Reshaping a nanobody against DNA polymerase III subunit psi

The target is DNA polymerase III subunit psi: MTSRRDWQLQQLGITQWSLRRPGALQGEIAISLPEHIRLVMVAETPPSLTEPLISDILRALAVTPDQVLQLTPERVAMLPQDSRCNSWRLGTEASLPLAGAQVSTPAFDELQTSAPARRALWQQICAHEHDFYPQHG

The starting nanobody, numbered sequentially along its chain: QVQLVETGGGLVQAGGSLRLSCATSGFISSAAMVGWYRQAPGKERELVASIFLGGSIYYADSVKGRFTISRDNAKNTISLEMNSLKPDDTAVYYCNIVDFETGIESNWGQGTQVTVSS

Backbone model:
Amino acid sequence: MTSRRDWQLQQLGITQWSLRRPGALQGEIAISLPEHIRLVMVAETPPSLTEPLISDILRALAVTPDQVLQLTPERVAMLPQDSRCNSWRLGTEASLPLAGAQVSTPAFDELQTSAPARRALWQQICAHEHDFYPQHG
Amino acid sequence: QVQLVETGGGLVQAGGSLRLSCATSGFISSAAMVGWYRQAPGKERELVASIFLGGSIYYADSVKGRFTISRDNAKNTISLEMNSLKPDDTAVYYCNIVDFETGIESNWGQGTQVTVSS
Repeated sequence: MTSRRDWQLQQLGITQWSLRRPGALQGEIAISLPEHIRLVMVAETPPSLTEPLISDILRALAVTPDQVLQLTPERVAMLPQDSRCNSWRLGTEASLPLAGAQVSTPAFDELQTSAPARRALWQQICAHEHDFYPQHG
Repeated sequence: QVQLVETGGGLVQAGGSLRLSCATSGFISSAAMVGWYRQAPGKERELVASIFLGGSIYYADSVKGRFTISRDNAKNTISLEMNSLKPDDTAVYYCNIVDFETGIESNWGQGTQVTVSS
């Protein structure tokens, strides 16, 4: 709980994402991809990062919850043009305007109950293993 | 369901070495990923080292240069060679695989305790 609105808004960083740009030059909210983010997760309704299946997958990829940026499909279009980050879209068909490995699954509810869907996720991850485990050399 | 048995832990002085071994009942040649994890008291389990099916290897920054993961597909074993051990490496060490058939991590074994004295 903060005692001042301005201090709290600055600390969360969320308000920078909700600020509207004035004028015709910039009519949409600009967002950034923080350097510590290792995974962009895209869904109409992103699942909680504490869901056991999500948590287990992230741990296996050495990604902590604070390294995940969850966006809706509309908000991912607001990222800078040359953004690069591995991404995982759930329940959305459109490829993302991001460089890096892109993996796709059905929506989270189906992923939880479908072994074929989970197998397909890991097949995609393995096909891009250099992006998920970058090698030096 | 895959069963995992970790061995090789023990008490060692700082600067010492240990070699952990993991025997699996499943075929690691078909696993999407094989890995070593550790959990210190009061902390969450963390990935220490892993190998993807295609051979890409990960090491946590805290162990890079000191630990070496390897696998022997013929023997269904995963090993972790640990050198230059530090008290901060004290934890229970677990191996795990991601099974392609289910697309989830196997059940966790009992682990093997590693204790590094100062």

Every structure and outcome here is a computed prediction, and no binding was measured.

1. The binder's Gly54 and Ser56, in CDR2, both hydrogen-bond to the target's Glu129. Does G54Y with S56T do anything to binding? Yes, it strengthens predicted binding, and this variant becomes the template. Thr56 preserves the serine's contacts, while Tyr54 keeps the backbone bond and also rests against target Cys126 and Glu129. The ring probably helps by covering more of the helix, though neither replacement is tested alone.

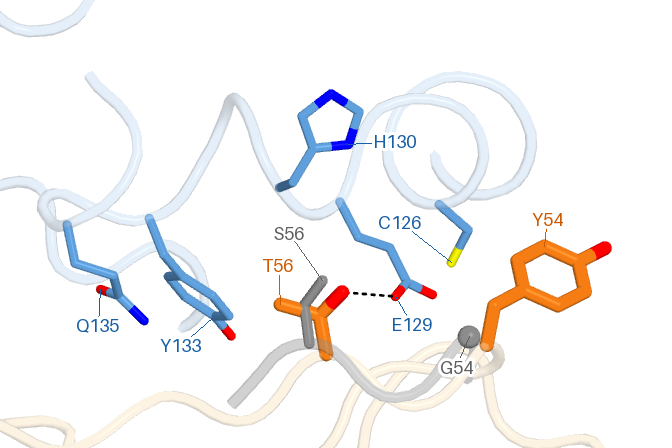
G54Y and S56T near target Cys126, Glu129 and Tyr133, with old side chains gray, new ones orange and target residues blue. Here and below, any dashes link polar atoms that lie close in one sampled model; only those that persist from model to model count as bonds in the text.

2. Binder Gly55 in CDR2 grazes target Glu129, and Gly103 in CDR3 makes a backbone hydrogen bond to target Trp122. Would a G55N, G103Q variant lose its grip? Yes, its predicted grip loosens sharply, so the template stays. No reliable placement emerges. Glycine fits cramped spaces and unusual backbone turns, and either loop might depend on that.

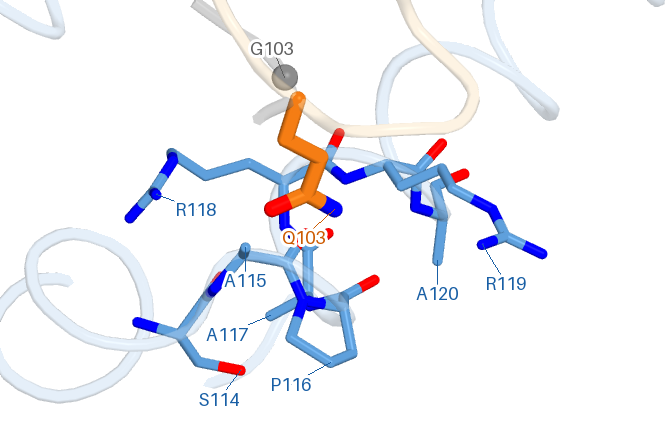
G103Q near target Ala115, Arg118 and Arg119, with the variant laid onto the template's pose.

3. Binder Tyr54 lies against target Cys126 and Glu129, while Glu105 in CDR3 sits beside the similarly charged target Asp56. Is it true that Y54G with E105R would impair recognition? True, predicted recognition is badly impaired, and both are dropped. Arg105 forms a salt bridge with Asp56, but Gly54 has no lasting contact and the binder shifts, losing its Ala32 contact with target Trp122. Removing the ring may cost more than the charge pair returns.

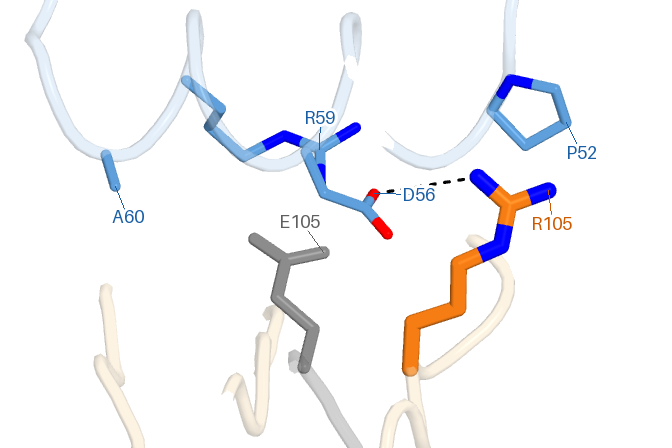
E105R beside target Asp56, Arg59 and Ala60.

4. Binder Thr56 hydrogen-bonds to target Glu129, as the backbone of Gly103 does to target Trp122. What is the binding consequence of T56I with G103D? Predicted binding is greatly reduced, and the template stands. The complex cannot be modelled with confidence. Isoleucine lacks a hydroxyl to offer Glu129, and aspartate adds bulk and charge where there was no side chain, so either could be responsible.

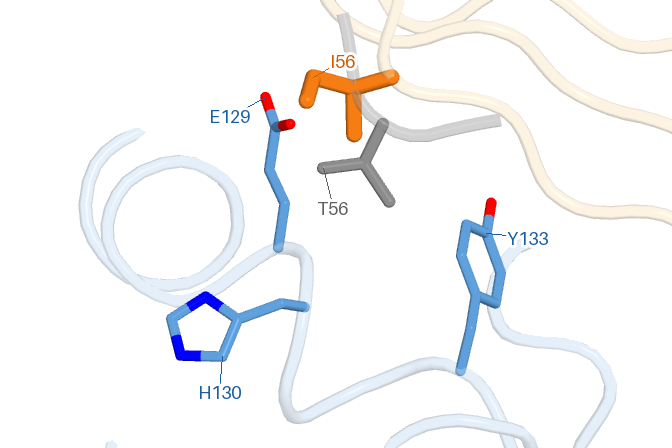
T56I near target Glu129, His130 and Tyr133, with the variant laid onto the template's pose.

5. Binder Ser50 in CDR2 hydrogen-bonds to target Tyr133, and Ile104 in CDR3 leans on target Arg118. What does S50F with I104D do to binding? It greatly weakens predicted binding, and neither is kept. There is no dependable pose to inspect. Phenylalanine may crowd the serine's space, or aspartate, despite complementing arginine's charge, may be too short and polar to replace isoleucine's packing.

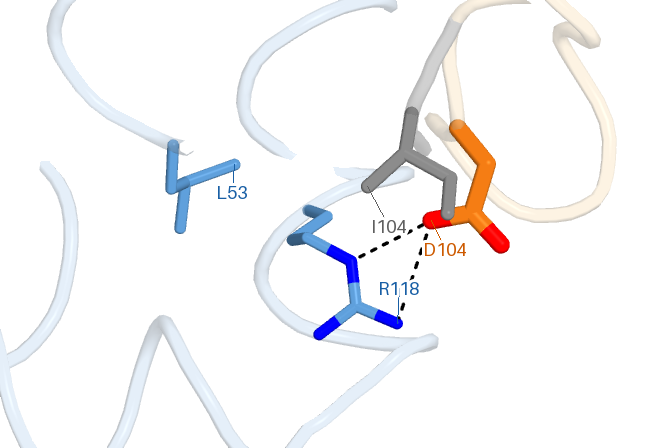
I104D near target Leu53 and Arg118.

6. Binder Leu53 in CDR2 touches target Cys126 and bonds through its backbone to Glu129, while binder Glu105 still faces target Asp56. Does L53I with E105R affect binding at all? Yes, predicted binding strengthens, making this the template. Ile53 retains the leucine's contacts, Arg105 forms a salt bridge with Asp56, and binder Met33 reaches target Trp122. Turning repulsion into attraction is the likeliest benefit, this time with Tyr54 in place, though Ile53 may contribute.

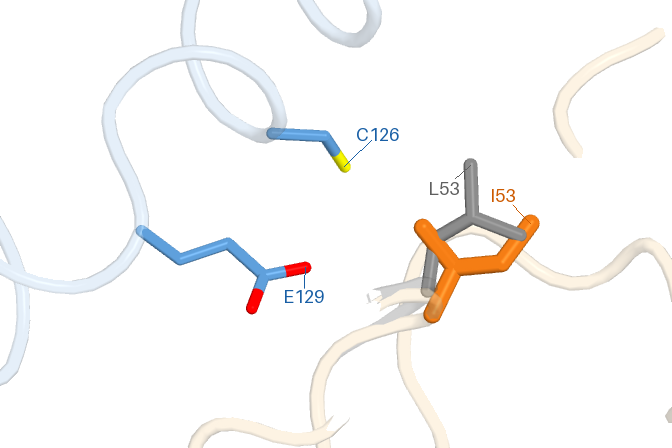
L53I beside target Cys126 and Glu129.

7. Binder Tyr54 covers target Cys126 and Glu129, and Phe100 in CDR3 spans target Trp122, Gln123 and Cys126. Would Y54W with F100Q loosen the binder's hold? Yes, the predicted hold is far looser, so both are discarded. No convincing arrangement is found. Tryptophan may be too large at 54, and glutamine gives up a flat, nonpolar face suited to Trp122.

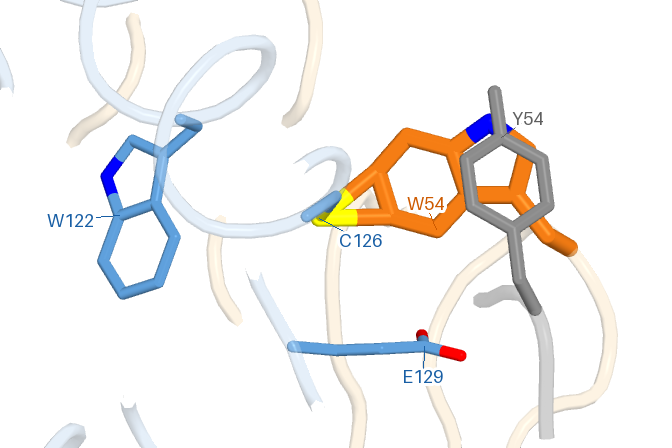
Y54W near target Trp122, Cys126 and Glu129.

8. The same two binder rings, Tyr54 and Phe100, share target Cys126 as a neighbor. Is it true that Y54G with F100Y would harm recognition? True, predicted recognition suffers greatly, and the template is unchanged. Gly54 makes no steady contact, and Tyr100 keeps Trp122 but loses Gln123 and Cys126. Binder Trp108 picks up target Arg59, but the thinner coverage of the helix plausibly outweighs that.

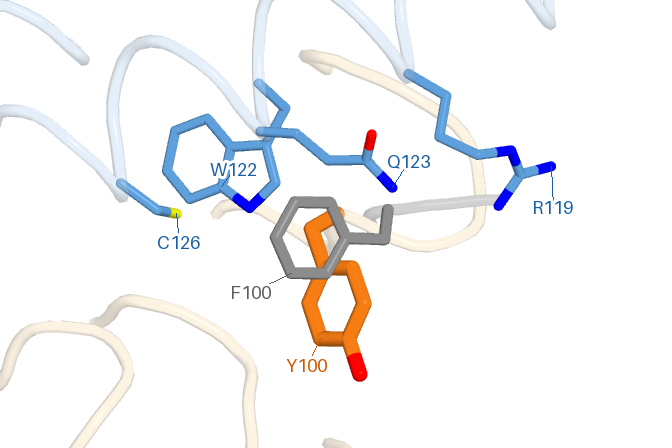
F100Y near target Trp122, Gln123 and Cys126.

9. Binder Met33 in CDR1 touches target Ala60 and Trp122, while Phe52 in CDR2 nestles among target Ile125, Cys126, Glu129 and Tyr133. How does binding respond to M33Y with F52H? It is predicted to fall steeply, and neither carries forward. The binder shifts, with Tyr33 retaining only Ala60 and His52 only Tyr133. A rigid ring may fit worse than flexible methionine, and histidine may be too polar for this largely hydrophobic patch.

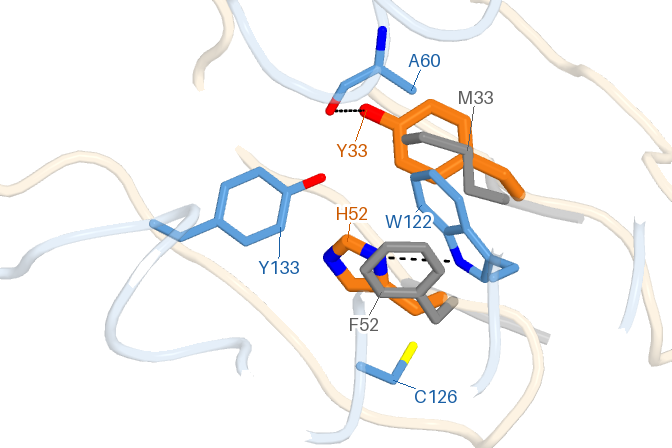
M33Y and F52H near target Ala60, Trp122 and Tyr133, with the old binder laid onto the new pose.

10. In CDR3, binder Glu101 and Gly103 make backbone hydrogen bonds to target Arg119 and Trp122, respectively. What does E101R with G103D do to binding? It weakens predicted binding severely, leaving the template in place. The binder's position becomes uncertain. Arg101 could be repelled by the target's arginines, but Gly103 is again a suspect.

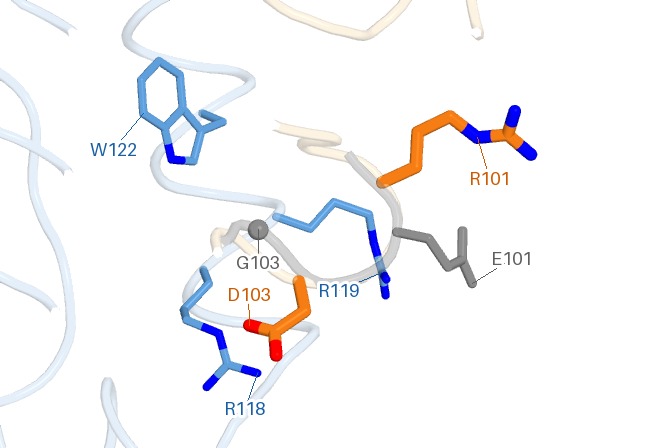
E101R and G103D near target Arg118, Arg119 and Trp122, with the variant laid onto the template's pose.

11. Binder Thr56 bonds to target Glu129 and now also touches His130, while binder Gly103 bonds to target Trp122. Does T56S with G103Y make any difference? Yes, predicted binding is much weaker, and the variant is set aside. It has no trustworthy pose. Serine bonded to Glu129 in the starting design, so the bulky tyrosine at 103 is the likelier cause.

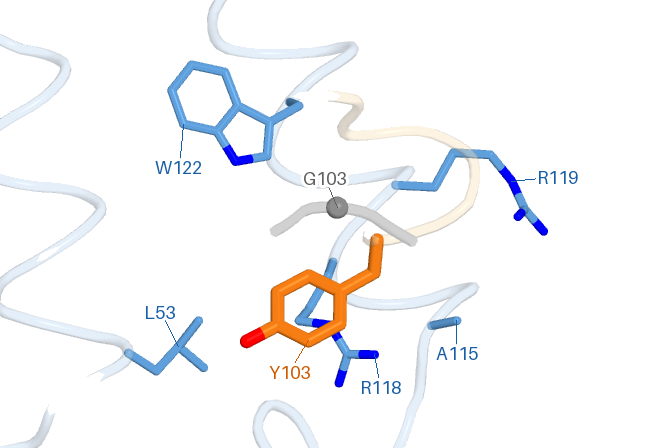
G103Y near target Ala115, Arg118 and Trp122, with the variant laid onto the template's pose.

12. Binder Met33 sits against target Ala60 and Trp122, and Tyr54 against target Cys126 and Glu129. Would an M33F, Y54G variant lose its grip? Yes, the modelled grip slackens greatly, so the template remains. Phe33 keeps both of methionine's partners, but Gly54 has no stable contact, and binder Ala32 leaves Trp122. A third setback involving Y54G points to the missing tyrosine, without clearing Phe33.

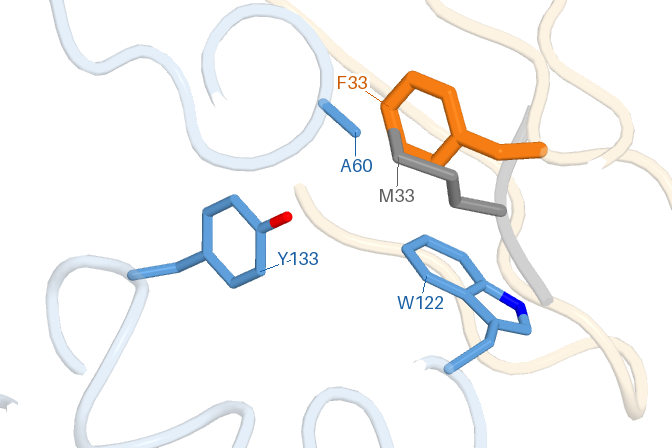
M33F near target Ala60, Trp122 and Tyr133.

13. In CDR2, binder Tyr54 rests on target Cys126 and Glu129, while Ile57 just brushes target Gln135. Is it true that Y54F with I57Y would impair recognition? True, predicted recognition is far poorer, and both are rejected. The binder moves, leaving Phe54 skimming target Trp122 and Tyr57 without a steady partner. The contacts do not reveal whether the lost hydroxyl or the added bulk is responsible.

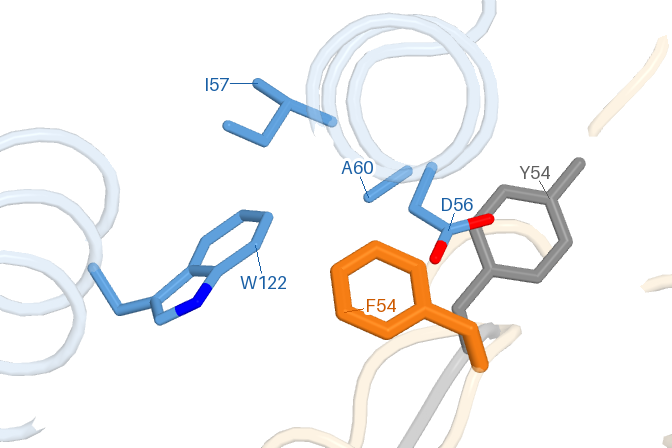
Y54F near target Asp56, Ala60 and Trp122, with the old binder laid onto the new pose.

14. Binder Thr102 and Gly103 in CDR3 make backbone hydrogen bonds to target Arg118 and Trp122, respectively. What follows for binding from T102Y with G103R? Predicted binding is heavily reduced, and the template holds. No credible pose results. Neutral, acidic, aromatic and basic replacements at 103 have all fared this way, suggesting a limit on space or backbone shape, although each came with a second change.

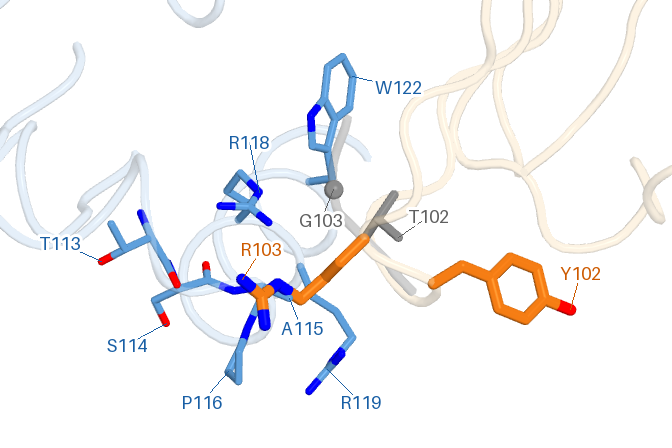
T102Y and G103R near target Arg118, Arg119 and Trp122, with the variant laid onto the template's pose.

15. Binder Phe52 contacts target Ile125, Cys126, Glu129 and Tyr133, and binder Ile104 lies along target Arg118. What does F52L with I104R do to binding? It strengthens predicted binding, giving a new template. Leu52 keeps only Glu129 and Tyr133. Arg104 still lies along Arg118, despite their like charges, and hydrogen-bonds to the backbone of target Gln112. That extra reach may help, but the contacts explain the gain only partly, since binder Ser50 and Gly103 lose their hydrogen bonds to the target.

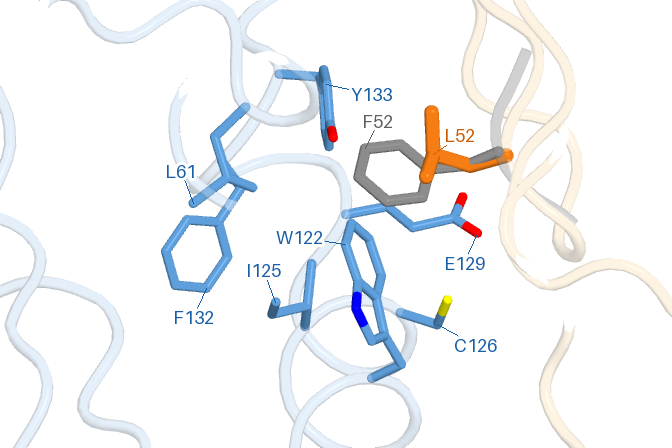
F52L among target Ile125, Cys126, Glu129 and Tyr133.

16. Binder Leu52 touches target Glu129 and Tyr133, and binder Thr56 hydrogen-bonds to Glu129. Does L52I with T56V change binding at all? Yes, it weakens predicted binding greatly, and neither is adopted. The binder finds no reliable placement. Valine has threonine's shape without its hydroxyl, which suggests that polar group matters, though isoleucine's branching could also disturb position 52.

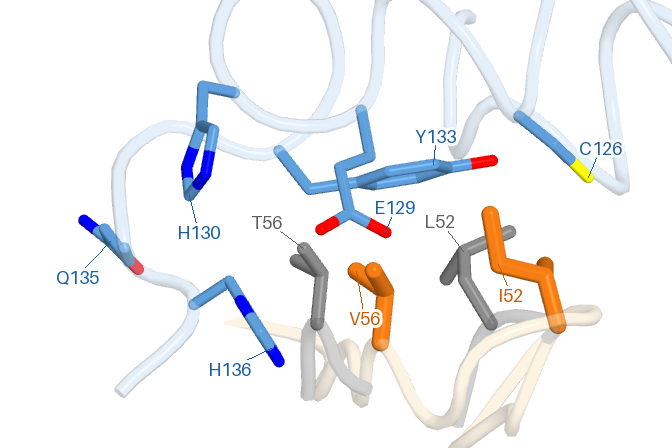
L52I and T56V near target Cys126, Glu129 and Tyr133.

The best design is variant 15, which carries F52L, L53I, G54Y, S56T, I104R and E105R. It has a confidently modelled interface and is predicted to bind far better than the starting nanobody.

Its sequence: QVQLVETGGGLVQAGGSLRLSCATSGFISSAAMVGWYRQAPGKERELVASILIYGTIYYADSVKGRFTISRDNAKNTISLEMNSLKPDDTAVYYCNIVDFETGRRSNWGQGTQVTVSS

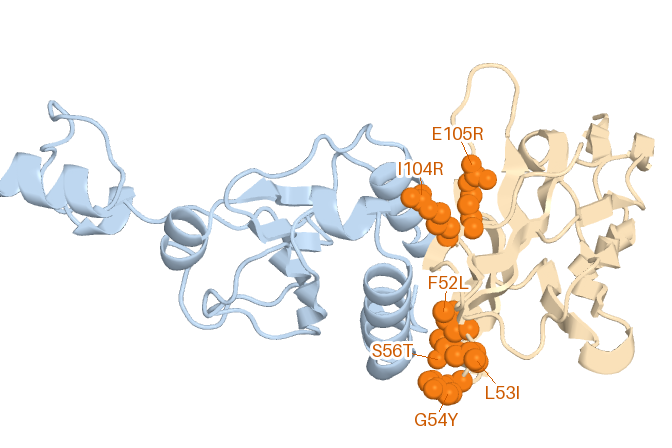
The whole final complex, with the target pale blue, the binder pale orange and side chains that differ from the start as orange spheres.

Since every replacement came in a pair, the preferences at single positions are inferences. Around the target's Cys126, Glu129 and Tyr133, the predictions favor a CDR2 with hydrophobic Leu52 and Ile53, tyrosine at 54 and a small hydroxyl-bearing residue, preferably threonine, at 56. Binder Tyr58 adds packing against Tyr133. Target Trp122 is best served by nonpolar partners, namely binder Ala32, Val98 and Phe100, while binder Met33 covers target Ala60 and framework Tyr37 and Arg45 meet target Arg59.

In CDR3, the predictions favor glycine at 103, a long arginine at 104 that reaches the backbone of target Gln112, and a positive charge at 105 opposite target Asp56. They argue against adding a side chain at 103, replacing Tyr54 or Phe100, putting a ring at 33, or removing the hydroxyl at 56.